A binder for this site on a CHAP domain-containing protein from Enterobacterales has to cover aromatic and small nonpolar side chains while accommodating the glutamines and charged residues among them. All structures and binding effects described here are computed, and none has been measured.

Target sequence: MAWDKHKAVEYARIHAGNSSQKRCAHFVSEAIRHGGAHIHNTPHAKDMASNLYAAGFRPVFGEPREGDIAVIQPIAGHPSGHTSIYDGHGTWYSDFKQYSMYPGAAWRNARPAYQLYRQD

Starting minibinder, 92 residues: DKNISQKDIDASVDKKLKKFLKKKMGKSAKQYLANVLIDKKGNILEVAAANGEGKQQPDSPELRKLLKKAVKKAGLSKTEKKTLVIFLIKNQ

Backbone model:
Amino acid sequence: MAWDKHKAVEYARIHAGNSSQKRCAHFVSEAIRHGGAHIHNTPHAKDMASNLYAAGFRPVFGEPREGDIAVIQPIAGHPSGHTSIYDGHGTWYSDFKQYSMYPGAAWRNARPAYQLYRQD
Amino acid sequence: DKNISQKDIDASVDKKLKKFLKKKMGKSAKQYLANVLIDKKGNILEVAAANGEGKQQPDSPELRKLLKKAVKKAGLSKTEKKTLVIFLIKNQ
Repeated sequence: MAWDKHKAVEYARIHAGNSSQKRCAHFVSEAIRHGGAHIHNTPHAKDMASNLYAAGFRPVFGEPREGDIAVIQPIAGHPSGHTSIYDGHGTWYSDFKQYSMYPGAAWRNARPAYQLYRQD
Repeated sequence: DKNISQKDIDASVDKKLKKFLKKKMGKSAKQYLANVLIDKKGNILEVAAANGEGKQQPDSPELRKLLKKAVKKAGLSKTEKKTLVIFLIKNQ
């Protein structure tokens, strides 16, 4: 099932807010659906991997590319984990705009495990 | 079979798997993820592991063997369809 990663990234960019709303899984799932992939909702980012696989995404390694979905495991104070979509140019979108995959200092200090998912 | 939780899946990880990942991806990492693609019968189709420091352990026979034990212990011998399962492996 083909999808339009450019449309998904554009949707994510337009709808991302200025700061966390604790709704990253919802926002990323909506962006994925606007790109044409059928993904089921889940309330917590840490649980998205099976839904991503069912929607046609596969785990990938190496450098991130446009449309990649990061799923990051929980840290203290953030029990749901985090998820975002990559624009290909250094910006990640969740419920807010991020200038790195780890969305803030607490995440960068803790360096929890993560996995990128891709569908071409 | 019913109500298999992520906690139950993560609890299926044994010391041998932890040692393998620590050896391959560094003992300083706080945790590892293993992505395991299984078929309806719990057979492993693909595996890979990663940590939060950019290190990766690609699919290999040894990783499959260690994760096959974990898949069985987690009760994932029957699913409706191909399923990607995530094992969270805490280093401490």

The binder meets the target mainly through strands 2, 3 and 4 and nearby loops. Mutations always refer to the binder, and each variant is built on and compared with the baseline, the best design up to that point.

D8Q+E53D+Q57L changes D8 in strand 1 and the loop residues E53 and Q57, of which only E53 reaches the target, grazing R111. The sequence containing these mutations is predicted to bind more tightly and becomes the baseline. D53 forms a salt bridge with target R111, while Q8 and L57 make no lasting contact. The shorter acid may position its charge better, although it is not tested alone.

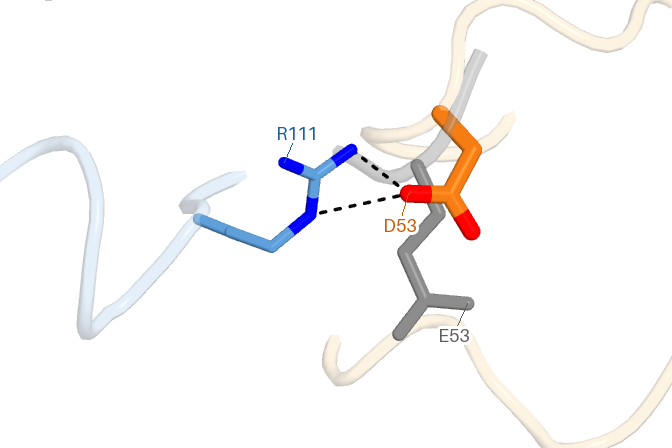
E53D beside target R111, with the old side chain gray, the new one orange and target residues blue. Throughout, dashed lines are the polar contacts of just the one model drawn; some don't hold up in repeat predictions, and the text doesn't count them.

L33Y replaces a strand 2 leucine that rests against target Q73, A113 and Y114. In this model, it appears to leave the binder far worse at binding. The complex cannot be placed reliably, possibly because a rigid phenol ring does not fit the space leucine occupies.

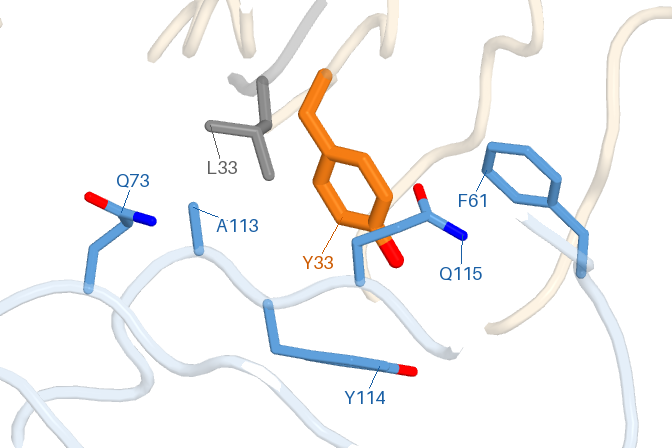
L33Y with target F61, Q73, A113, Y114 and Q115.

L33W+L84N alters the same leucine together with L84 in strand 4, which lies against target A49 and Y53. Relative to the baseline, the pair makes a much poorer predicted binder, with no dependable binding geometry. Either the bulk of tryptophan or the loss of a nonpolar contact at 84 could be responsible.

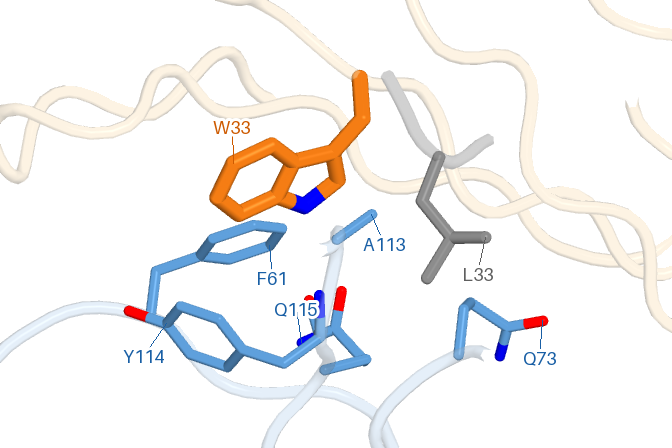
L33W with target F61, Q73, A113, Y114 and Q115.

K55D reverses the charge of a loop residue with no persistent target contact. The variant is predicted to bind about as tightly as the baseline and is not adopted. D55 also stays clear of the target, which probably explains the tolerance.

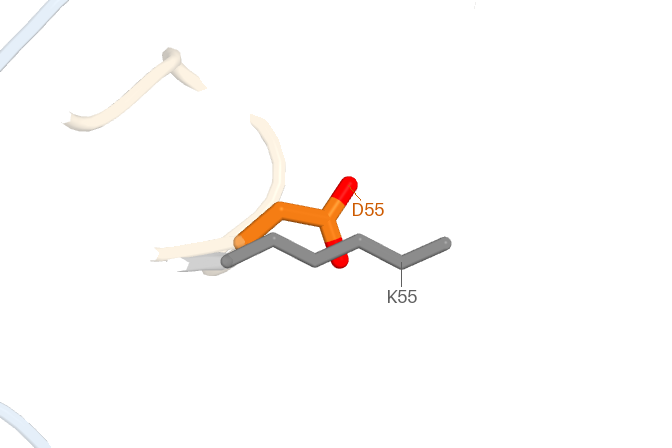
K55D, with no target residue close enough to draw.

L33I substitutes an isomer for the leucine that touches target Q73, A113 and Y114. The model suggests far weaker binding and settles on no clear arrangement. Size and hydrophobicity are conserved, so the position appears sensitive to shape, with isoleucine branching closer to the backbone.

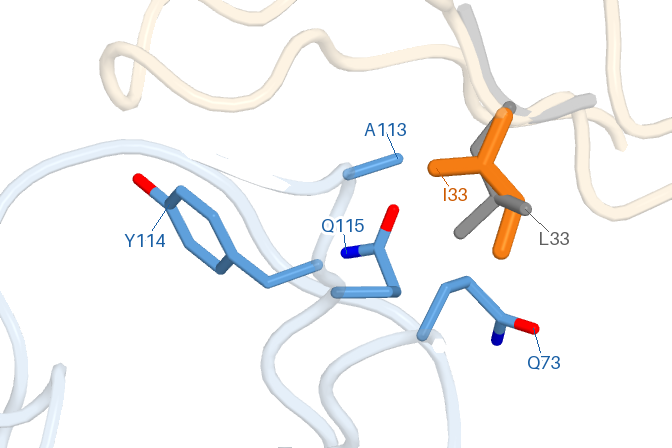
L33I with target Q73, A113, Y114 and Q115.

K30F+Q31D+L37R changes a loop lysine that brushes target N109 and A110, a strand 2 glutamine that touches target A113 and hydrogen-bonds to its backbone, and a strand 2 leucine against target Y53. The result is a much poorer predicted binder whose placement is uncertain. Aspartate lacks glutamine's reach and hydrogen-bond donor, and arginine adds charge at a nonpolar contact, but the effects cannot be separated.

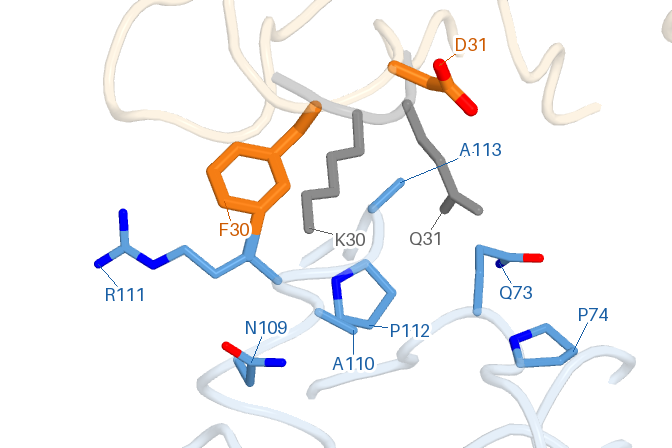
K30F and Q31D with target Q73, P74, N109, A110, R111, P112 and A113.

L37F makes the residue against target Y53 aromatic. Predicted binding is essentially unchanged, and the baseline stays. F37 keeps the contact, suggesting that either hydrophobic side chain can cover this tyrosine. Hydrogen bonds also appear from the binder's G54 backbone to target Y114 and from binder Q56 to the backbone of target V60 and G62, without evident benefit.

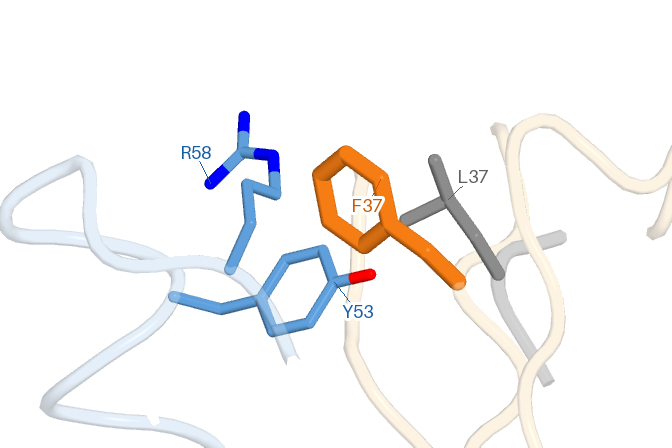
L37F with target Y53 and R58.

L33F+I86V places a ring at the leucine contacting target Q73, A113 and Y114, and shortens a strand 4 isoleucine touching target A49. In this model, the binder appears far worse at binding and has no well-defined position. This is consistent with a shape requirement at 33, although I86V may contribute.

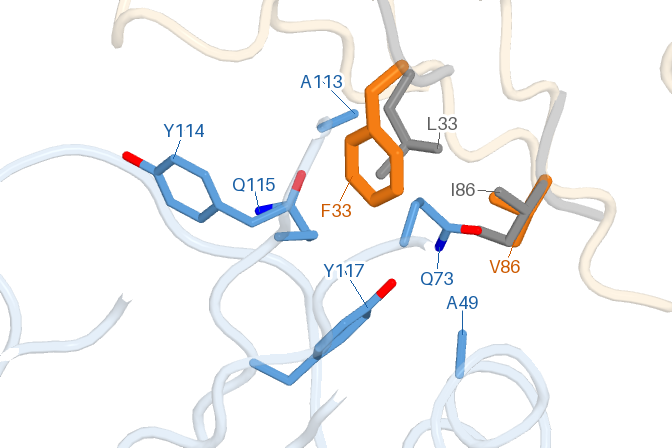
L33F and I86V laid onto the earlier design's pose, with target A49, Q73, A113, Y114, Q115 and Y117.

G52K adds a side chain to a loop glycine whose backbone hydrogen-bonds to target Y102. It makes a much poorer predicted binder, and no trustworthy complex emerges. The loop may need glycine's conformational freedom, or lysine may be crowded and repelled near target R111.

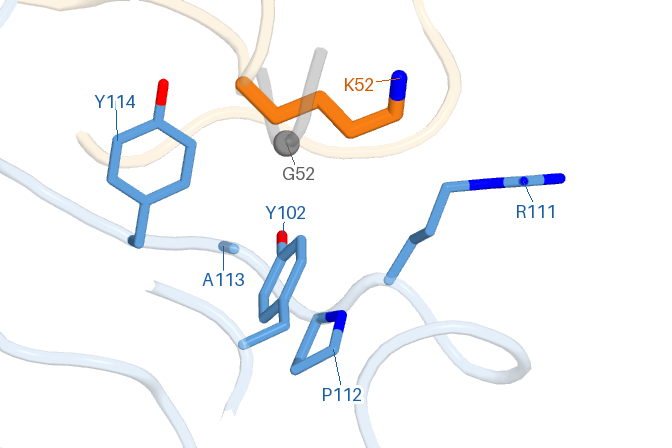
G52K with target Y102, R111, P112, A113 and Y114.

L33M+L37W+G54L changes the leucine against target Q73, A113 and Y114, the leucine against target Y53, and a loop glycine that skims target Y114. This sequence is predicted to bind far more loosely, in no definite orientation. Added bulk at 37 or 54 is as plausible a cause as methionine at 33.

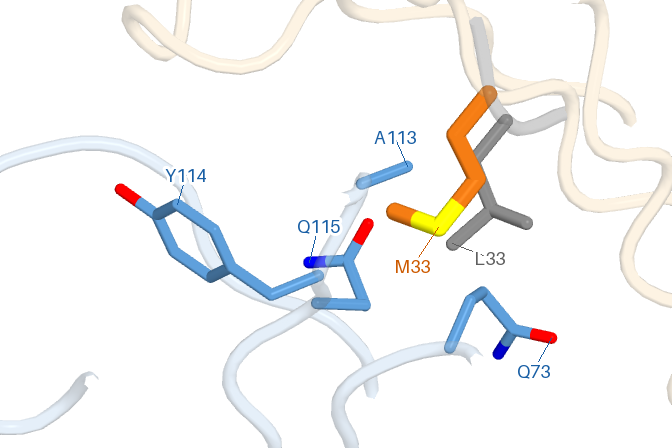
L33M with target Q73, A113, Y114 and Q115.

L88F enlarges a strand 4 leucine in contact with target Q73. The model indicates weaker binding and leaves the geometry unresolved. The ring may be too large or rigid to sit beside this glutamine.

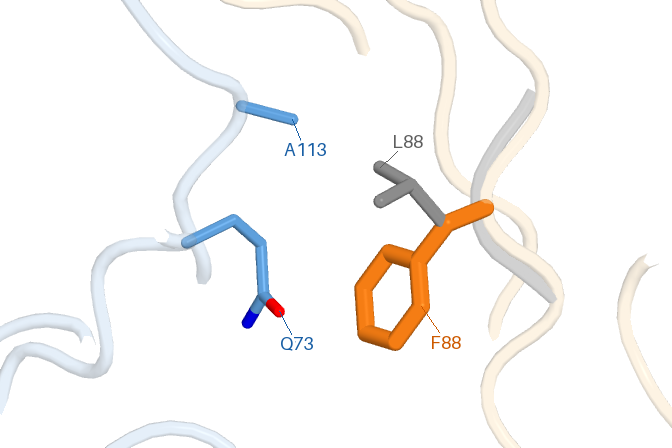
L88F with target Q73 and A113.

N35Q+L37S+I86N lengthens a strand 2 asparagine that hydrogen-bonds to target Q115 and Y117, and puts polar residues where L37 and I86 touch target Y53 and A49. The combination makes a much poorer predicted binder that cannot be docked with confidence. A displaced amide and lost hydrophobic cover are both reasonable explanations.

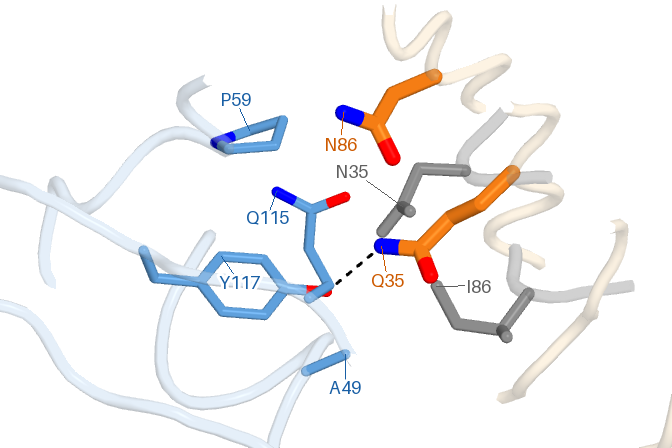
N35Q and I86N with target A49, P59, Q115 and Y117.

V47L changes a strand 3 residue without a stable target contact. The sequence containing it is predicted to bind far more tightly and becomes the baseline. L47 also makes no contact, but binder E46 now lies against target R58 in a salt bridge, and binder K30 meets target A110. Binder N35 loses its hydrogen bond to target Q115, and binder I86 leaves target A49. The effect seems indirect, perhaps through internal packing that repositions the strand.

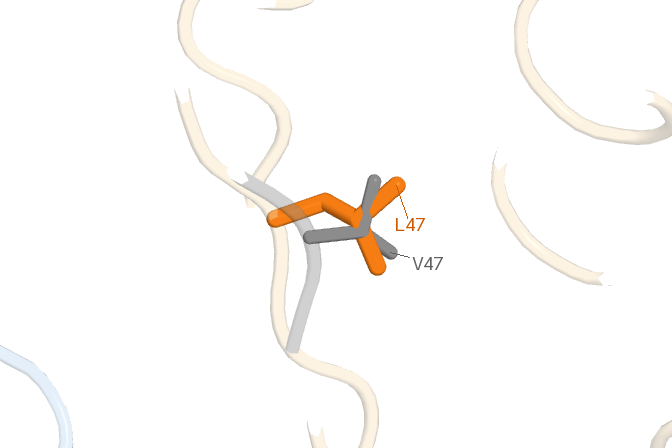
V47L, with no target residue close enough to draw.

K22A+G26K changes a helix 1 lysine and a loop glycine, neither in regular contact with the target. In this model, the pair appears to improve binding, and it is carried forward. Both positions stay off the interface, while binder L33, N35 and A50 gain contacts with target A113, P59 and F61, respectively. Binder K30 and E46 lose packing with target A110 and R58, and the bond from binder G52 to target Y102 disappears. These exchanges do not clearly explain the gain.

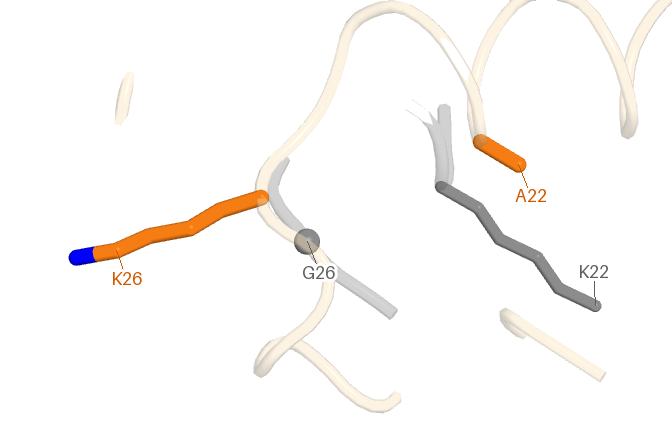
K22A and G26K, with no target residue close enough to draw.

L37F+E80D changes L37 and the loop residue E80, neither of which consistently touches the target in this baseline. The variant is predicted to be a roughly equivalent binder and is set aside. F37 reaches target Y53 and D80 contacts nothing on the target, so a ring at 37 again seems tolerated without being an advantage.

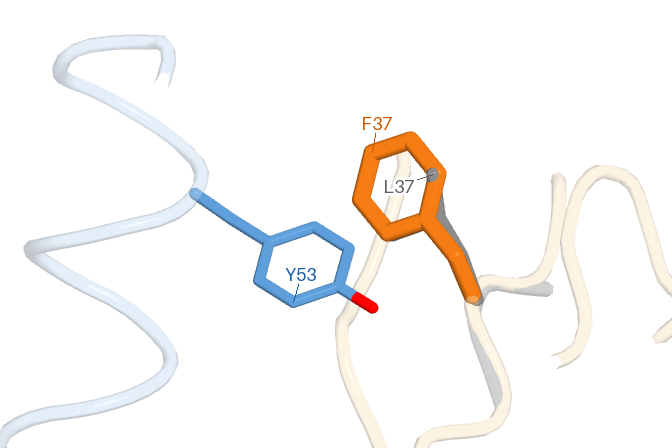
L37F with target Y53.

V13S+A34L+E80D alters two loop positions and, at 34, one in strand 2, all without sustained target contact. The sequence is predicted to bind more tightly and becomes the baseline. The new residues remain off the interface, but binder I4 now nestles against target S50, Y53 and A54. A shift of the binder's N-terminal segment may account for the improvement.

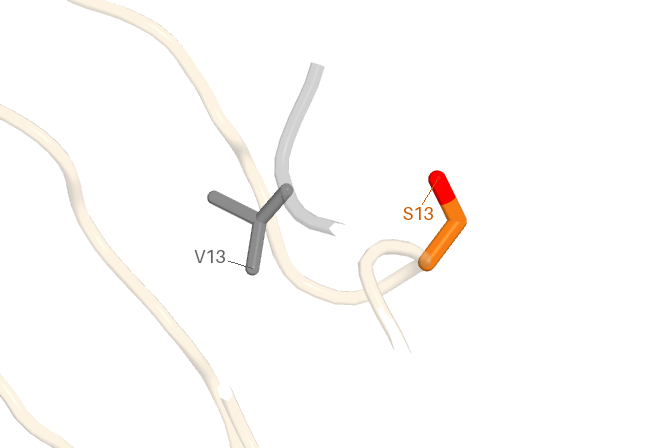
V13S, with the old binder laid onto the new pose and no target residue close enough to draw.

D53N+G54H neutralizes the aspartate that forms a salt bridge with target R111 and a backbone hydrogen bond to target Y114, and replaces the glycine that lightly touches target F61, G62 and Y114. In this model, the binder appears worse at binding. N53 only grazes target R111, and binder Q31 loses its bond to that arginine's backbone. H54 contacts and hydrogen-bonds to target Y114 and pairs backbone to backbone with target G62, while binder Q6 bonds to the backbone of target A49. The lost salt bridge may outweigh these additions, though neither mutation is isolated.

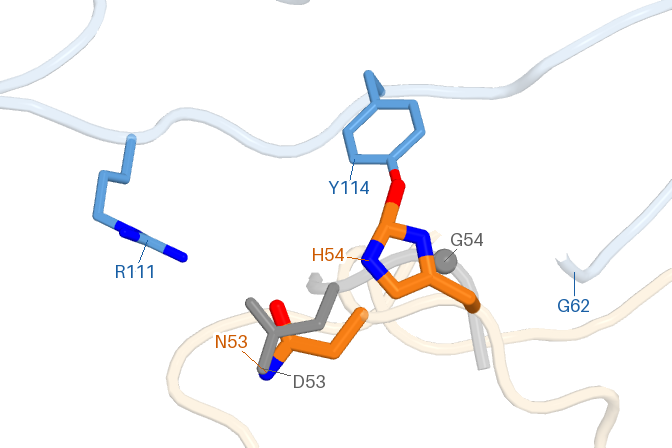
G54H and D53N with target G62, R111 and Y114.

Q8D+L34A restores two starting residues, replacing a glutamine that now hydrogen-bonds to target Q73 and a leucine off the interface. Predicted binding is about equivalent, and the baseline is retained. D8 sits near the like-charged target D47, binder I4 loses contact with target S50, and binder Q31 loses its bond to the target R111 backbone. The tolerance suggests that Q8 and L34 contribute little to the earlier gains.

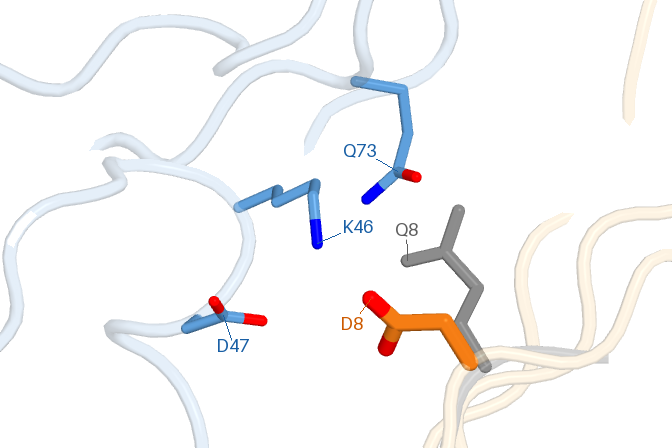
Q8D with target K46, D47 and Q73.

The best design carries D8Q+V13S+K22A+G26K+A34L+V47L+E53D+Q57L+E80D. It is predicted to bind far better than the start, with a confidently modelled interface.

Final sequence: DKNISQKQIDASSDKKLKKFLAKKMKKSAKQYLLNVLIDKKGNILELAAANGDGKQLPDSPELRKLLKKAVKKAGLSKTDKKTLVIFLIKNQ

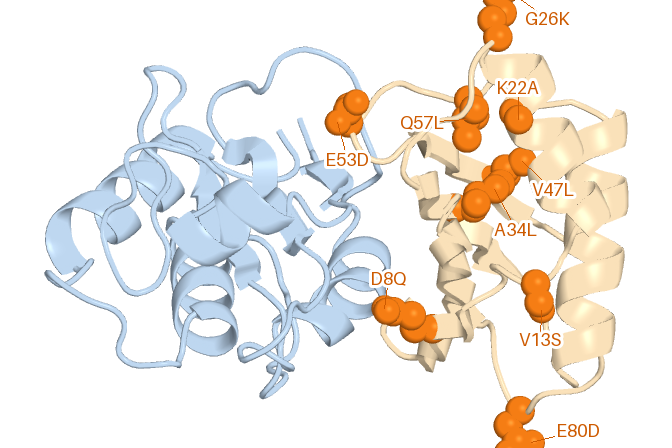
The final complex, with the target pale blue, the binder pale orange and side chains that differ from the start as orange spheres.

For this target, the predictions favor leucine at binder position 33 against target Q73, A113 and Y114, glycine at 52, and leucine over phenylalanine at 88. Target Y53 is covered by hydrophobic binder residues I4, L84 and either leucine or phenylalanine at 37, while the small binder residues A48 and A50 lie against target P59 and F61. Acids at binder positions 46 and 53 pair with target R58 and R111. Amides at binder positions 6, 31 and 35 hydrogen-bond to target K46 and S50, the R111 backbone, and Y117, respectively, although these polar roles are not tested singly. Away from the interface, leucine at binder position 47 is strongly favored over valine. The predictions argue against tyrosine or isoleucine at 33, lysine at 52 and, less conclusively, other replacements at 33, polar residues at the hydrophobic contacts and removal of the charge at 53.